User: The target is a stress responsive protein from Bacteroidota, possibly just one domain of it: MVKHVVMWRFKDEANGNTKSENIKKTIEILQSLKGKIETLSSLETGENFNPSEAAFDLVLITTHPDKEGLDAYQTHPDHKEAGAFIGSVVSERVVTDFEF

The starting binder is a nanobody: EVQLVESGGGLVQPGGSLRLSCTASGMTSGSNLLGWYRQAPGNQRELAATILKSGIAIYADSVKGRFTISRDKNTVYLQMNSLKPEDTAVYYCHLEIFEYGVEGEQYWGQGTQVTVSS

Here is the predicted structure of the unmutated complex.
Amino acid sequence: MVKHVVMWRFKDEANGNTKSENIKKTIEILQSLKGKIETLSSLETGENFNPSEAAFDLVLITTHPDKEGLDAYQTHPDHKEAGAFIGSVVSERVVTDFEF
Amino acid sequence: EVQLVESGGGLVQPGGSLRLSCTASGMTSGSNLLGWYRQAPGNQRELAATILKSGIAIYADSVKGRFTISRDKNTVYLQMNSLKPEDTAVYYCHLEIFEYGVEGEQYWGQGTQVTVSS
């Protein structure tokens, strides 16, 4: 199994929307991917509640059967559309992919 | 030039239904959200429902289960069921155009009045 962990920091405002609105839109878009992508075994999101200099705003945790499954998820048209929105509203992205 | 043409709206009794429509034209290629924001008297404009080209929809908590947004290419429909007096507002068609790594753009329709009253 492969786990894909992504964290973002959001812009204070983007696309004429507040940070809070863009986080909410991002969560709704990501959660709707559940059951739509065959190689997406699980998907969880979490909004940070504890502010600090090191804190990010939102985490995505997904699991996939293998590395090929992760690649199929990332290249899926619905994922690409989600990524276009997210990429327009975030300032930072970090990622860790690992086998388990 | 981007244009948004809205129709629908009107006066209904509580528990009634309305269907709004909006057609967007003049867009270049790209990803977008097309949907509805609403503004009640004395309130800020707030999201009601919006939908991606893929059919992924986003709803405000206050309308979930009662409103259904659907999309056919560049036309969106908002089916509003079980309407409450609190749904009384001007409903604005809204287009948000976005691209990875690029600041997005927003466009607004002229608005259509929805009134839910006895």
């Amino acid at each position: 199994m492969v786990k894909h962990v992504v964290m973002w920091r959001f812009k204070d405002e983007a696309n004429g929307n507040t940070k809070s609105e863009n986080i909410k839109k991002t969560i709704e878009i990501l959660q709707s991917l559940k059951g739509k992508i065959e190689t997406l075994s699980s998907l969880e999101t979490g909004e940070n509640f504890n502010p600090s200099e090191a804190a990010f705003d939102l985490v995505l945790i997904t699991t996939h059967p293998d590395k090929e499954g992760l690649d199929a998820y990332q290249t899926h048209p619905d994922h690409k559309e989600a990524g276009a929105f997210i990429g327009s509203v975030v300032s930072e992205r970090v990622v860790t992919d690992f086998e388990f | 030039e981007v244009q948004l043409v809205e129709s629908g709206g009107g006066l209904v009794q509580p528990g009634g239904s309305l269907r709004l429509s909006c057609t967007a034209s003049g867009m270049t290629s790209g990803s977008n959200l097309l949907g509805w924001y609403r503004q009640a008297p004395g309130n800020q404009r707030e999201l009601a429902a919006t939908i991606l080209k893929s059919g992924i929809a986003i709803y405000a908590d206050s309308v979930k289960g009662r409103f259904t947004i659907s999309r056919d290419k560049n036309t969106v429909y908002l089916q509003m069921n079980s309407l409450k007096p609190e749904d009384t507002a001007v409903y604005y068609c809204h287009l948000e155009i976005f691209e990875y790594g690029v600041e997005g753009e927003q466009y607004w329709g002229q608005g259509t009045q929805v009134t839910v009253s006895s």

Where do they meet?

Model: The binder sits against the target's helices around Lys25 to Ile29 and Glu81 to Gly87, and the loop around its Asn15. Numbering runs sequentially along each chain, without an antibody scheme. All structures and binding effects here are computed, not measured.

User: Taking the starting design as the baseline, what do E96N, F98V and G104D do?

Model: In the binder's CDR3, Glu96 hydrogen-bonds to the target's Asn15 and Asn17 and forms a salt bridge with Lys25. Phe98 rests against Ala84 and Phe85, and the Gly104 backbone bonds to Asn15. The result is a large predicted loss, with no reliable placement of the binder. Losing the charge or the aromatic ring could each contribute.

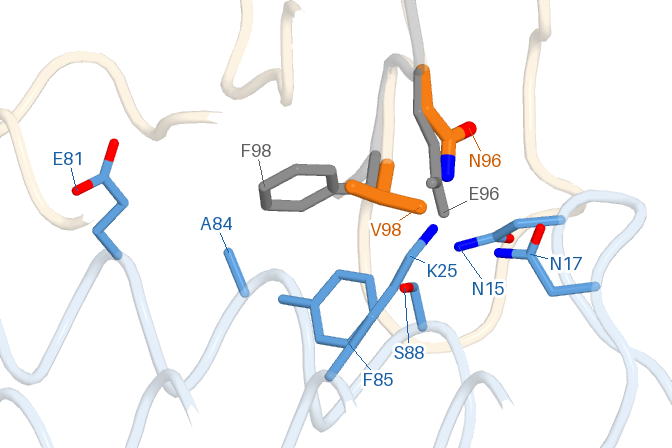
F98V and E96N on the baseline pose near target Asn15, Lys25 and Phe85, with old side chains gray, new ones orange and target residues blue. Only one of the repeated predictions is pictured each time, with dashes for its possible hydrogen bonds; the discussion ignores those that don't recur across predictions.

User: What about L52Q, I56S and Y100N?

Model: The binder's Leu52 touches target Ile29 and Glu81, Ile56 meets Ile29 and Ser32, and Tyr100 lies against Gly87. The modelled interface deteriorates sharply, and the pose becomes uncertain. Making all these side chains polar probably sacrifices nonpolar packing.

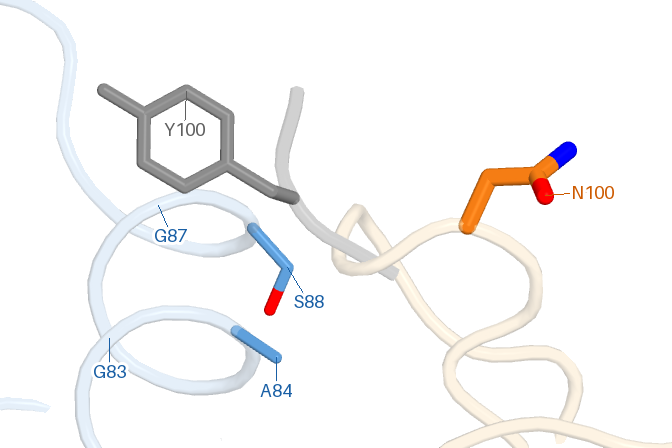
Y100N on the baseline pose, near target Ala84 and Gly87.

User: And S54N alone?

Model: Ser54, in CDR2, hydrogen-bonds to target Glu81 through both backbone and side chain. This candidate is predicted to bind far more weakly and has no dependable pose. The longer amide may not fit the geometry that suits serine's hydroxyl.

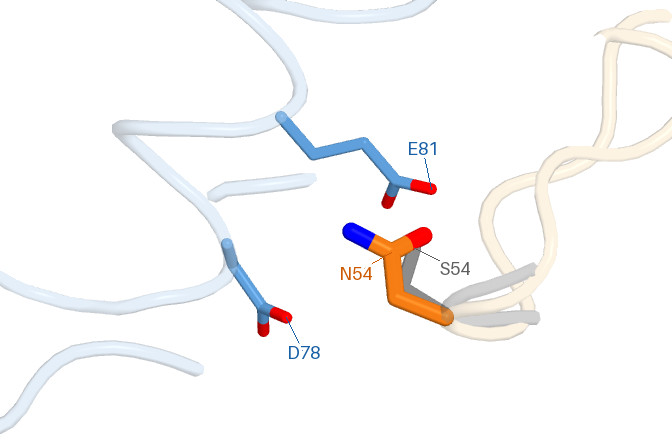
S54N on the baseline pose, beside target Asp78 and Glu81.

User: How do I58V, E99L and V102D fare?

Model: The binder's Ile58 nestles against target Lys25, Glu28 and Ile29. Glu99 only grazes Ala84 and Ser88, and Val102 grazes Asn15 and Ser88. The combination is expected to reduce affinity greatly, leaving the pose unresolved. Shortening the well-packed Ile58 is a plausible cause, though it isn't isolated.

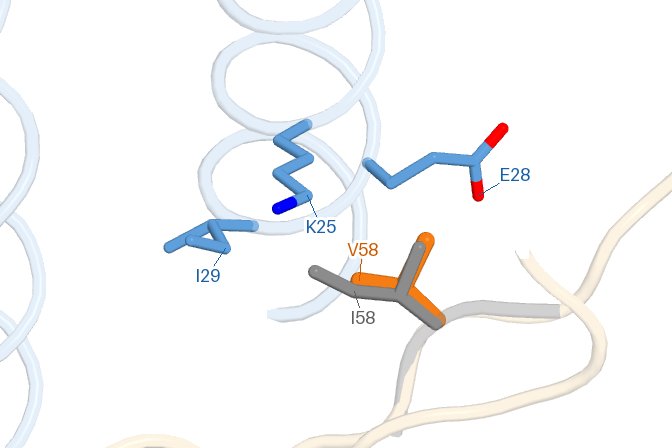
I58V on the baseline pose, by target Lys25, Glu28 and Ile29.

User: What happens with L52M?

Model: Leu52 sits against the target's Ile29 and Glu81. Replacing it gives a large predicted loss, with no trustworthy pose. Methionine is also hydrophobic, so leucine's branched shape may be what matters.

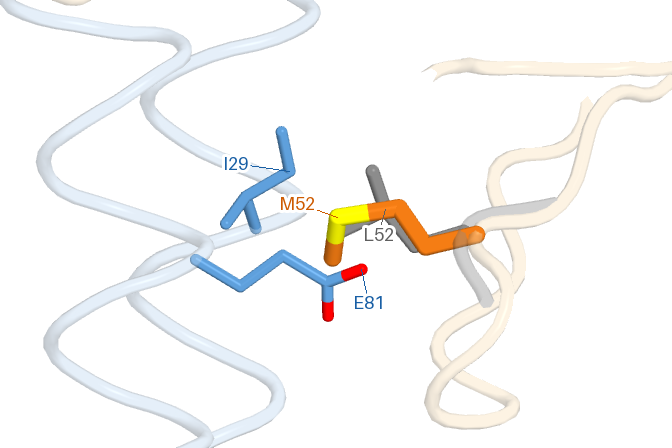
L52M on the baseline pose, with target Ile29 and Glu81.

User: And S54R, Y100K and G104Y together?

Model: The binder's Ser54 bonds to target Glu81, Tyr100 covers Gly87, and Gly104 bonds to Asn15. The modelled interface deteriorates.

Arg54 keeps the backbone bond to Glu81, touches Pro77 and forms a salt bridge with Asp78, while Tyr104 contacts Asn15 and bonds to its backbone. But Lys100 finds no stable partner, the binder's Glu96 loses Asn15 and Asn17, and its Asp61 approaches the like-charged target Glu28. These costs seem to outweigh the new contacts.

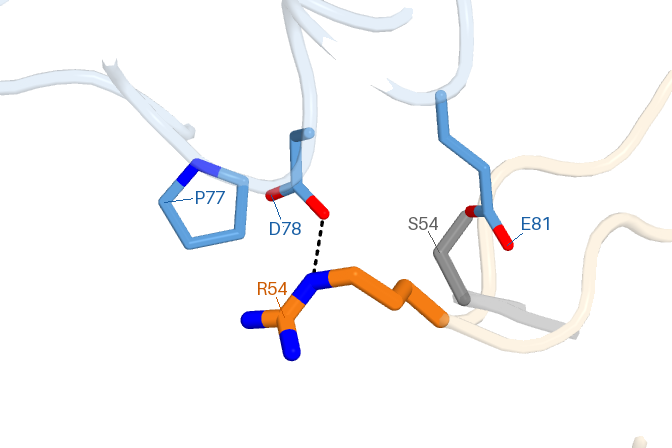
S54R with target Pro77, Asp78 and Glu81.

User: What about S54G, E99D and E103Q?

Model: The binder's Ser54 holds target Glu81, and Glu99 skims Ala84 and Ser88. Glu103 forms a salt bridge with Lys11 and bonds to the Asn15 backbone. Predicted binding is much weaker, and no clear pose emerges. The missing hydroxyl or the missing charge could be responsible.

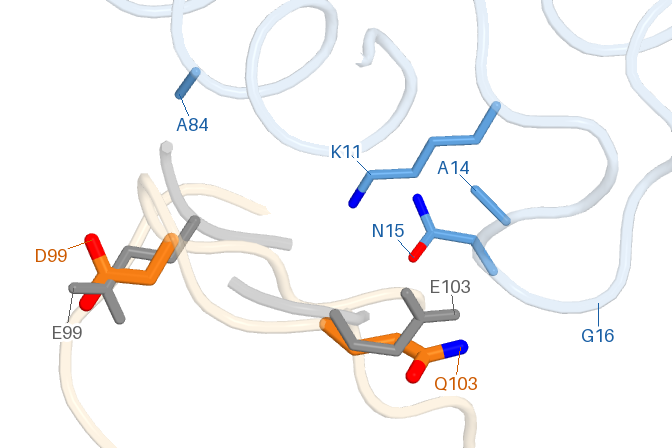
E103Q and E99D near target Lys11, Asn15 and Ala84.

User: And F98L, E103D and G104N?

Model: The binder's Phe98 lies against target Ala84 and Phe85, Glu103 reaches Lys11 and Asn15, and Gly104 also bonds to Asn15. A large predicted loss follows, with the placement in doubt. Shorter side chains may fall short of their partners, or the loop may need glycine's flexibility.

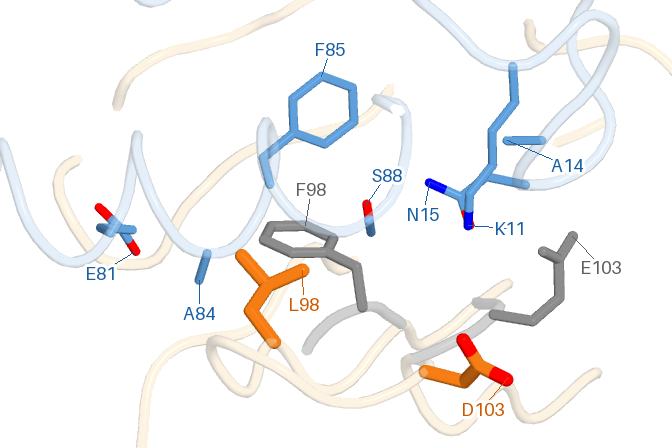
F98L and E103D near target Lys11, Asn15 and Phe85.

User: What does I58F do?

Model: Ile58 fits against the target's Lys25, Glu28 and Ile29. The mutation is expected to reduce affinity severely. Phe58 touches the same residues, but binder Tyr37 loses its hydrogen bond to Lys25, and Ser54 its backbone bond to Glu81. The bulkier ring probably nudges the surfaces out of register.

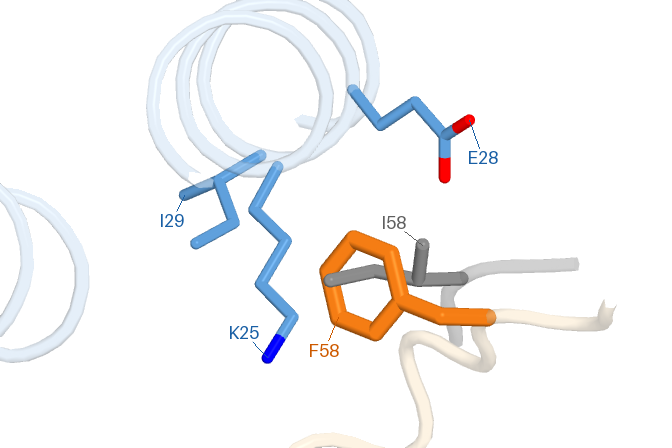
I58F against target Lys25, Glu28 and Ile29.

User: And V102K?

Model: Val102, in CDR3, only brushes the target's Asn15 and Ser88. This is a predicted gain, and the candidate becomes the baseline. Lys102 merely grazes Ser88, so contacts don't explain it. Lysine may simply suit a position at the interface's edge.

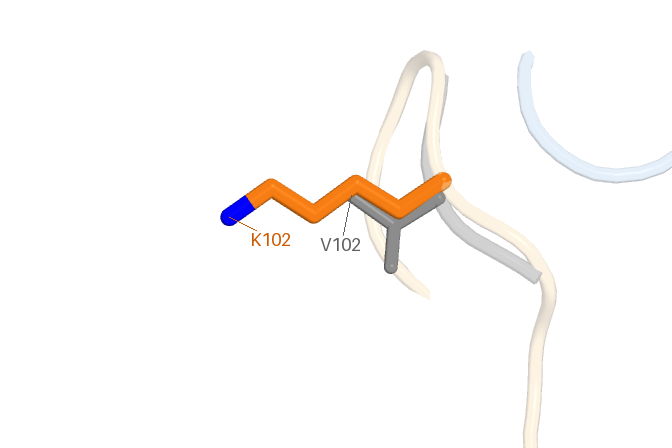
V102K, with no target residue close enough to be drawn.

User: From there, what about L33I, I58L and F98I?

Model: The binder's Leu33, in CDR1, touches target Phe85. Ile58 meets Lys25, Glu28 and Ile29, and Phe98 meets Ala84 and Phe85. The modelled interface deteriorates badly, with no convincing pose. All remain hydrophobic, which suggests that shape matters in at least one of these places.

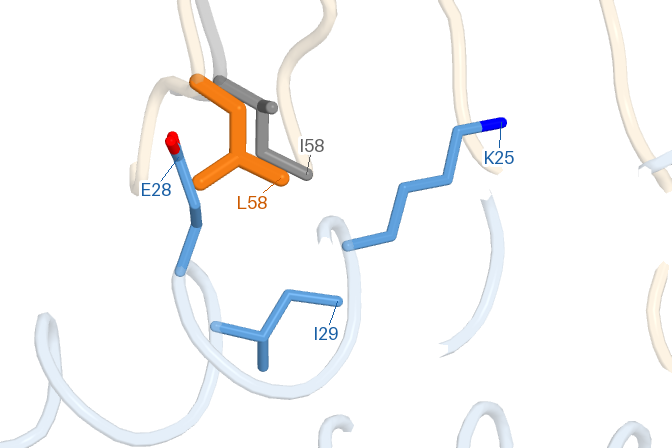
I58L on the baseline pose, by target Lys25, Glu28 and Ile29.

User: How about L33A, E99A and Y100K?

Model: The binder's Leu33 contacts target Phe85, Glu99 skims Ala84 and Ser88, and Tyr100 lies over Gly87. The candidate is predicted to bind far more weakly.

Ala33 has no lasting contact, Ala99 makes a backbone bond to Lys80, and Lys100 just brushes Thr75 and Pro77. The binder's Glu96 loses its packing with Asn15 and its bond to Asn17. CDR3 appears to shift, perhaps because nonpolar anchors are gone.

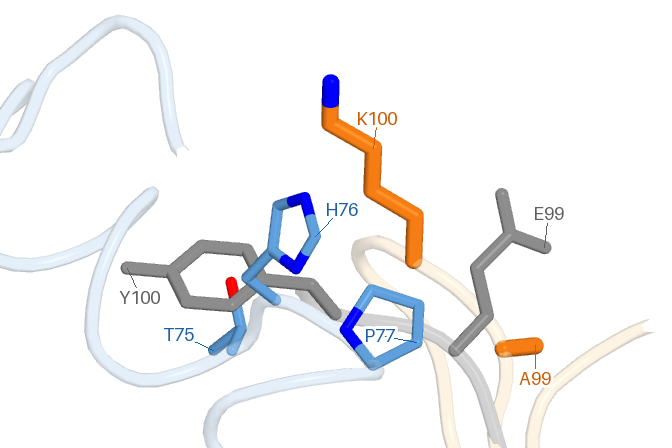
Y100K and E99A near target Thr75, His76 and Pro77, with the old binder laid onto the new pose.

User: And S54G, E96L and F98W?

Model: The binder's Ser54 bonds to target Glu81, Glu96 links Asn15, Asn17 and Lys25, and Phe98 presses against Ala84 and Phe85. The predicted loss is large and the pose unreliable. Glycine and leucine cannot make side-chain hydrogen bonds, and tryptophan may be too bulky, but the effects cannot be separated.

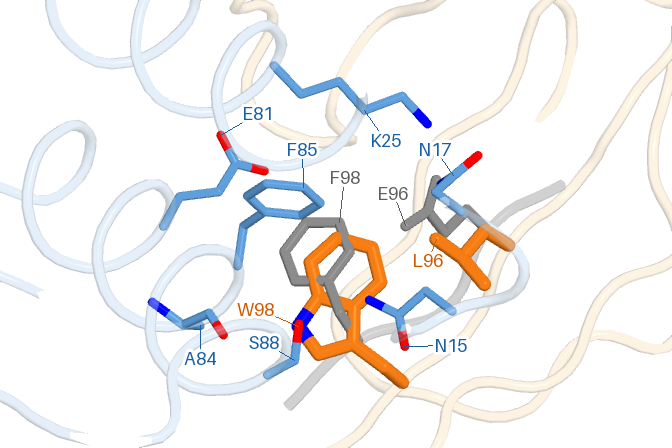
F98W and E96L near target Asn15, Lys25 and Phe85.

User: What happens with L52V?

Model: Leu52 spans the target's Ile29 and Glu81. This mutation is expected to reduce affinity markedly. Val52 still touches Glu81 but no longer reaches Ile29. Together with the methionine result, that suggests the position needs both leucine's reach and its shape.

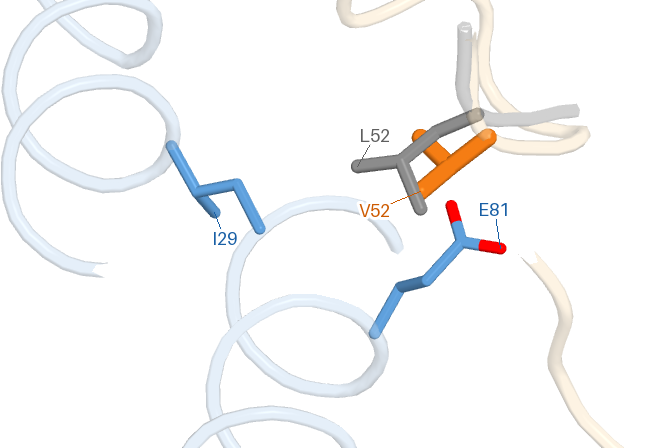
L52V with target Ile29 and Glu81.

User: And L33M?

Model: The binder's Leu33 rests against target Phe85. The modelled interface improves, so this mutation joins V102K in the baseline. Met33 keeps Phe85 and also reaches Lys25. Its longer, flexible side chain probably fills space between the target's helices.

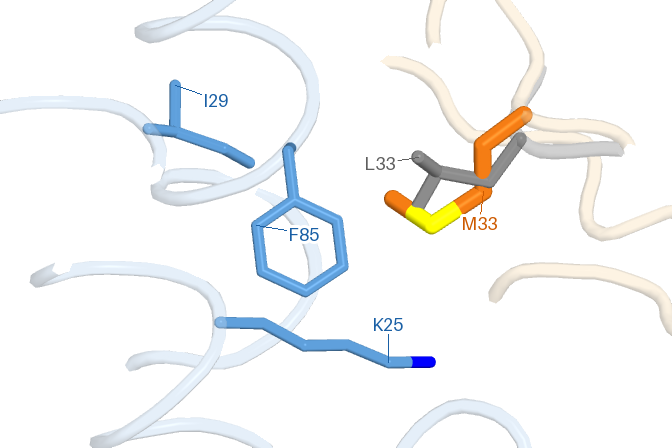
L33M with target Lys25, Ile29 and Phe85.

User: What about S29F, S31N and Q106R?

Model: The binder's Ser29 has no consistent target contact, and Ser31 grazes Glu81 and Ala84. Gln106 lies against Asn15 and Gly16, bonding to Asn17 and the Asn15 backbone. The candidate is predicted to bind more tightly and becomes the baseline.

Phe29 still has no regular partner, Asn31 grazes the same residues, and Arg106 keeps the packing but loses the hydrogen bonds. The contacts don't account for the gain, and no single mutation can be credited.

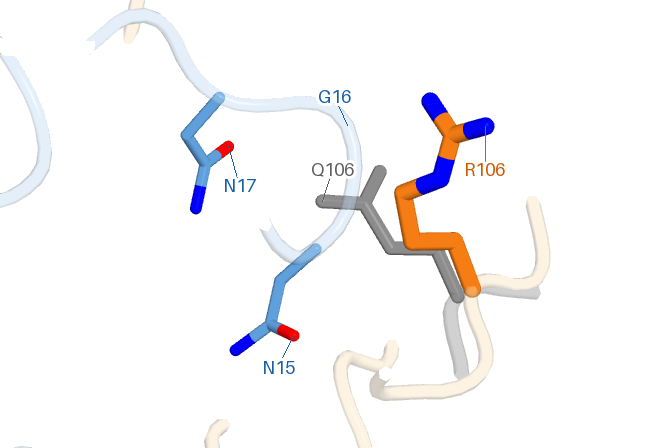
Q106R beside target Asn15, Gly16 and Asn17.

User: And I56L?

Model: Ile56, in CDR2, sits against the target's Ile29 and Ser32. The outcome is a predicted loss, so the baseline stays. Leu56 contacts Lys36 instead, suggesting that the different branching steers it away from the helix.

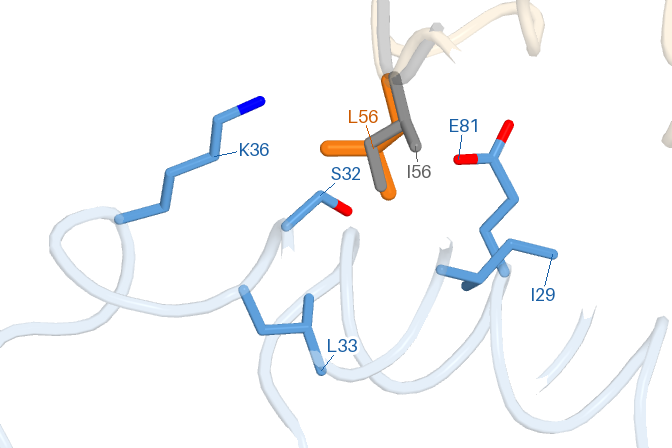
I56L near target Ile29, Ser32 and Lys36.

User: Which design comes out best overall?

Model: The one carrying S29F, S31N, L33M, V102K and Q106R: EVQLVESGGGLVQPGGSLRLSCTASGMTFGNNMLGWYRQAPGNQRELAATILKSGIAIYADSVKGRFTISRDKNTVYLQMNSLKPEDTAVYYCHLEIFEYGKEGERYWGQGTQVTVSS

It has a confidently modelled interface and a large predicted gain over the start.

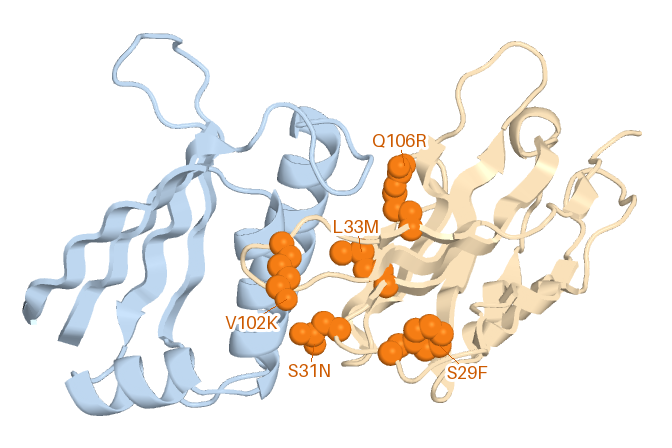
The final complex, with the target pale blue, the binder pale orange and side chains that differ from the start as orange spheres.

User: So what does this target want from a binder?

Model: The predictions favor closely fitted hydrophobic side chains around the target's Lys25, Ile29 and Phe85. On the binder, that means leucine at 52, isoleucine at 56 and 58, and methionine at 33. They also favor a small hydrogen-bonding serine at 54, facing target Glu81.

The best design retains binder Glu96 for target Asn15, Asn17 and Lys25, Phe98 for Ala84 and Phe85, and Tyr100 for Gly87. These were changed only in combinations, so their individual importance is less certain. The binder's Tyr37, Lys64 and CDR3 backbone add further polar contacts.

The predictions argue against resizing or rebranching binder positions 52, 56 and 58, even conservatively, and against gaining a new contact at the expense of the existing hydrogen-bond network. There appears to be more freedom at the margins, such as position 102, where lysine is favored over valine.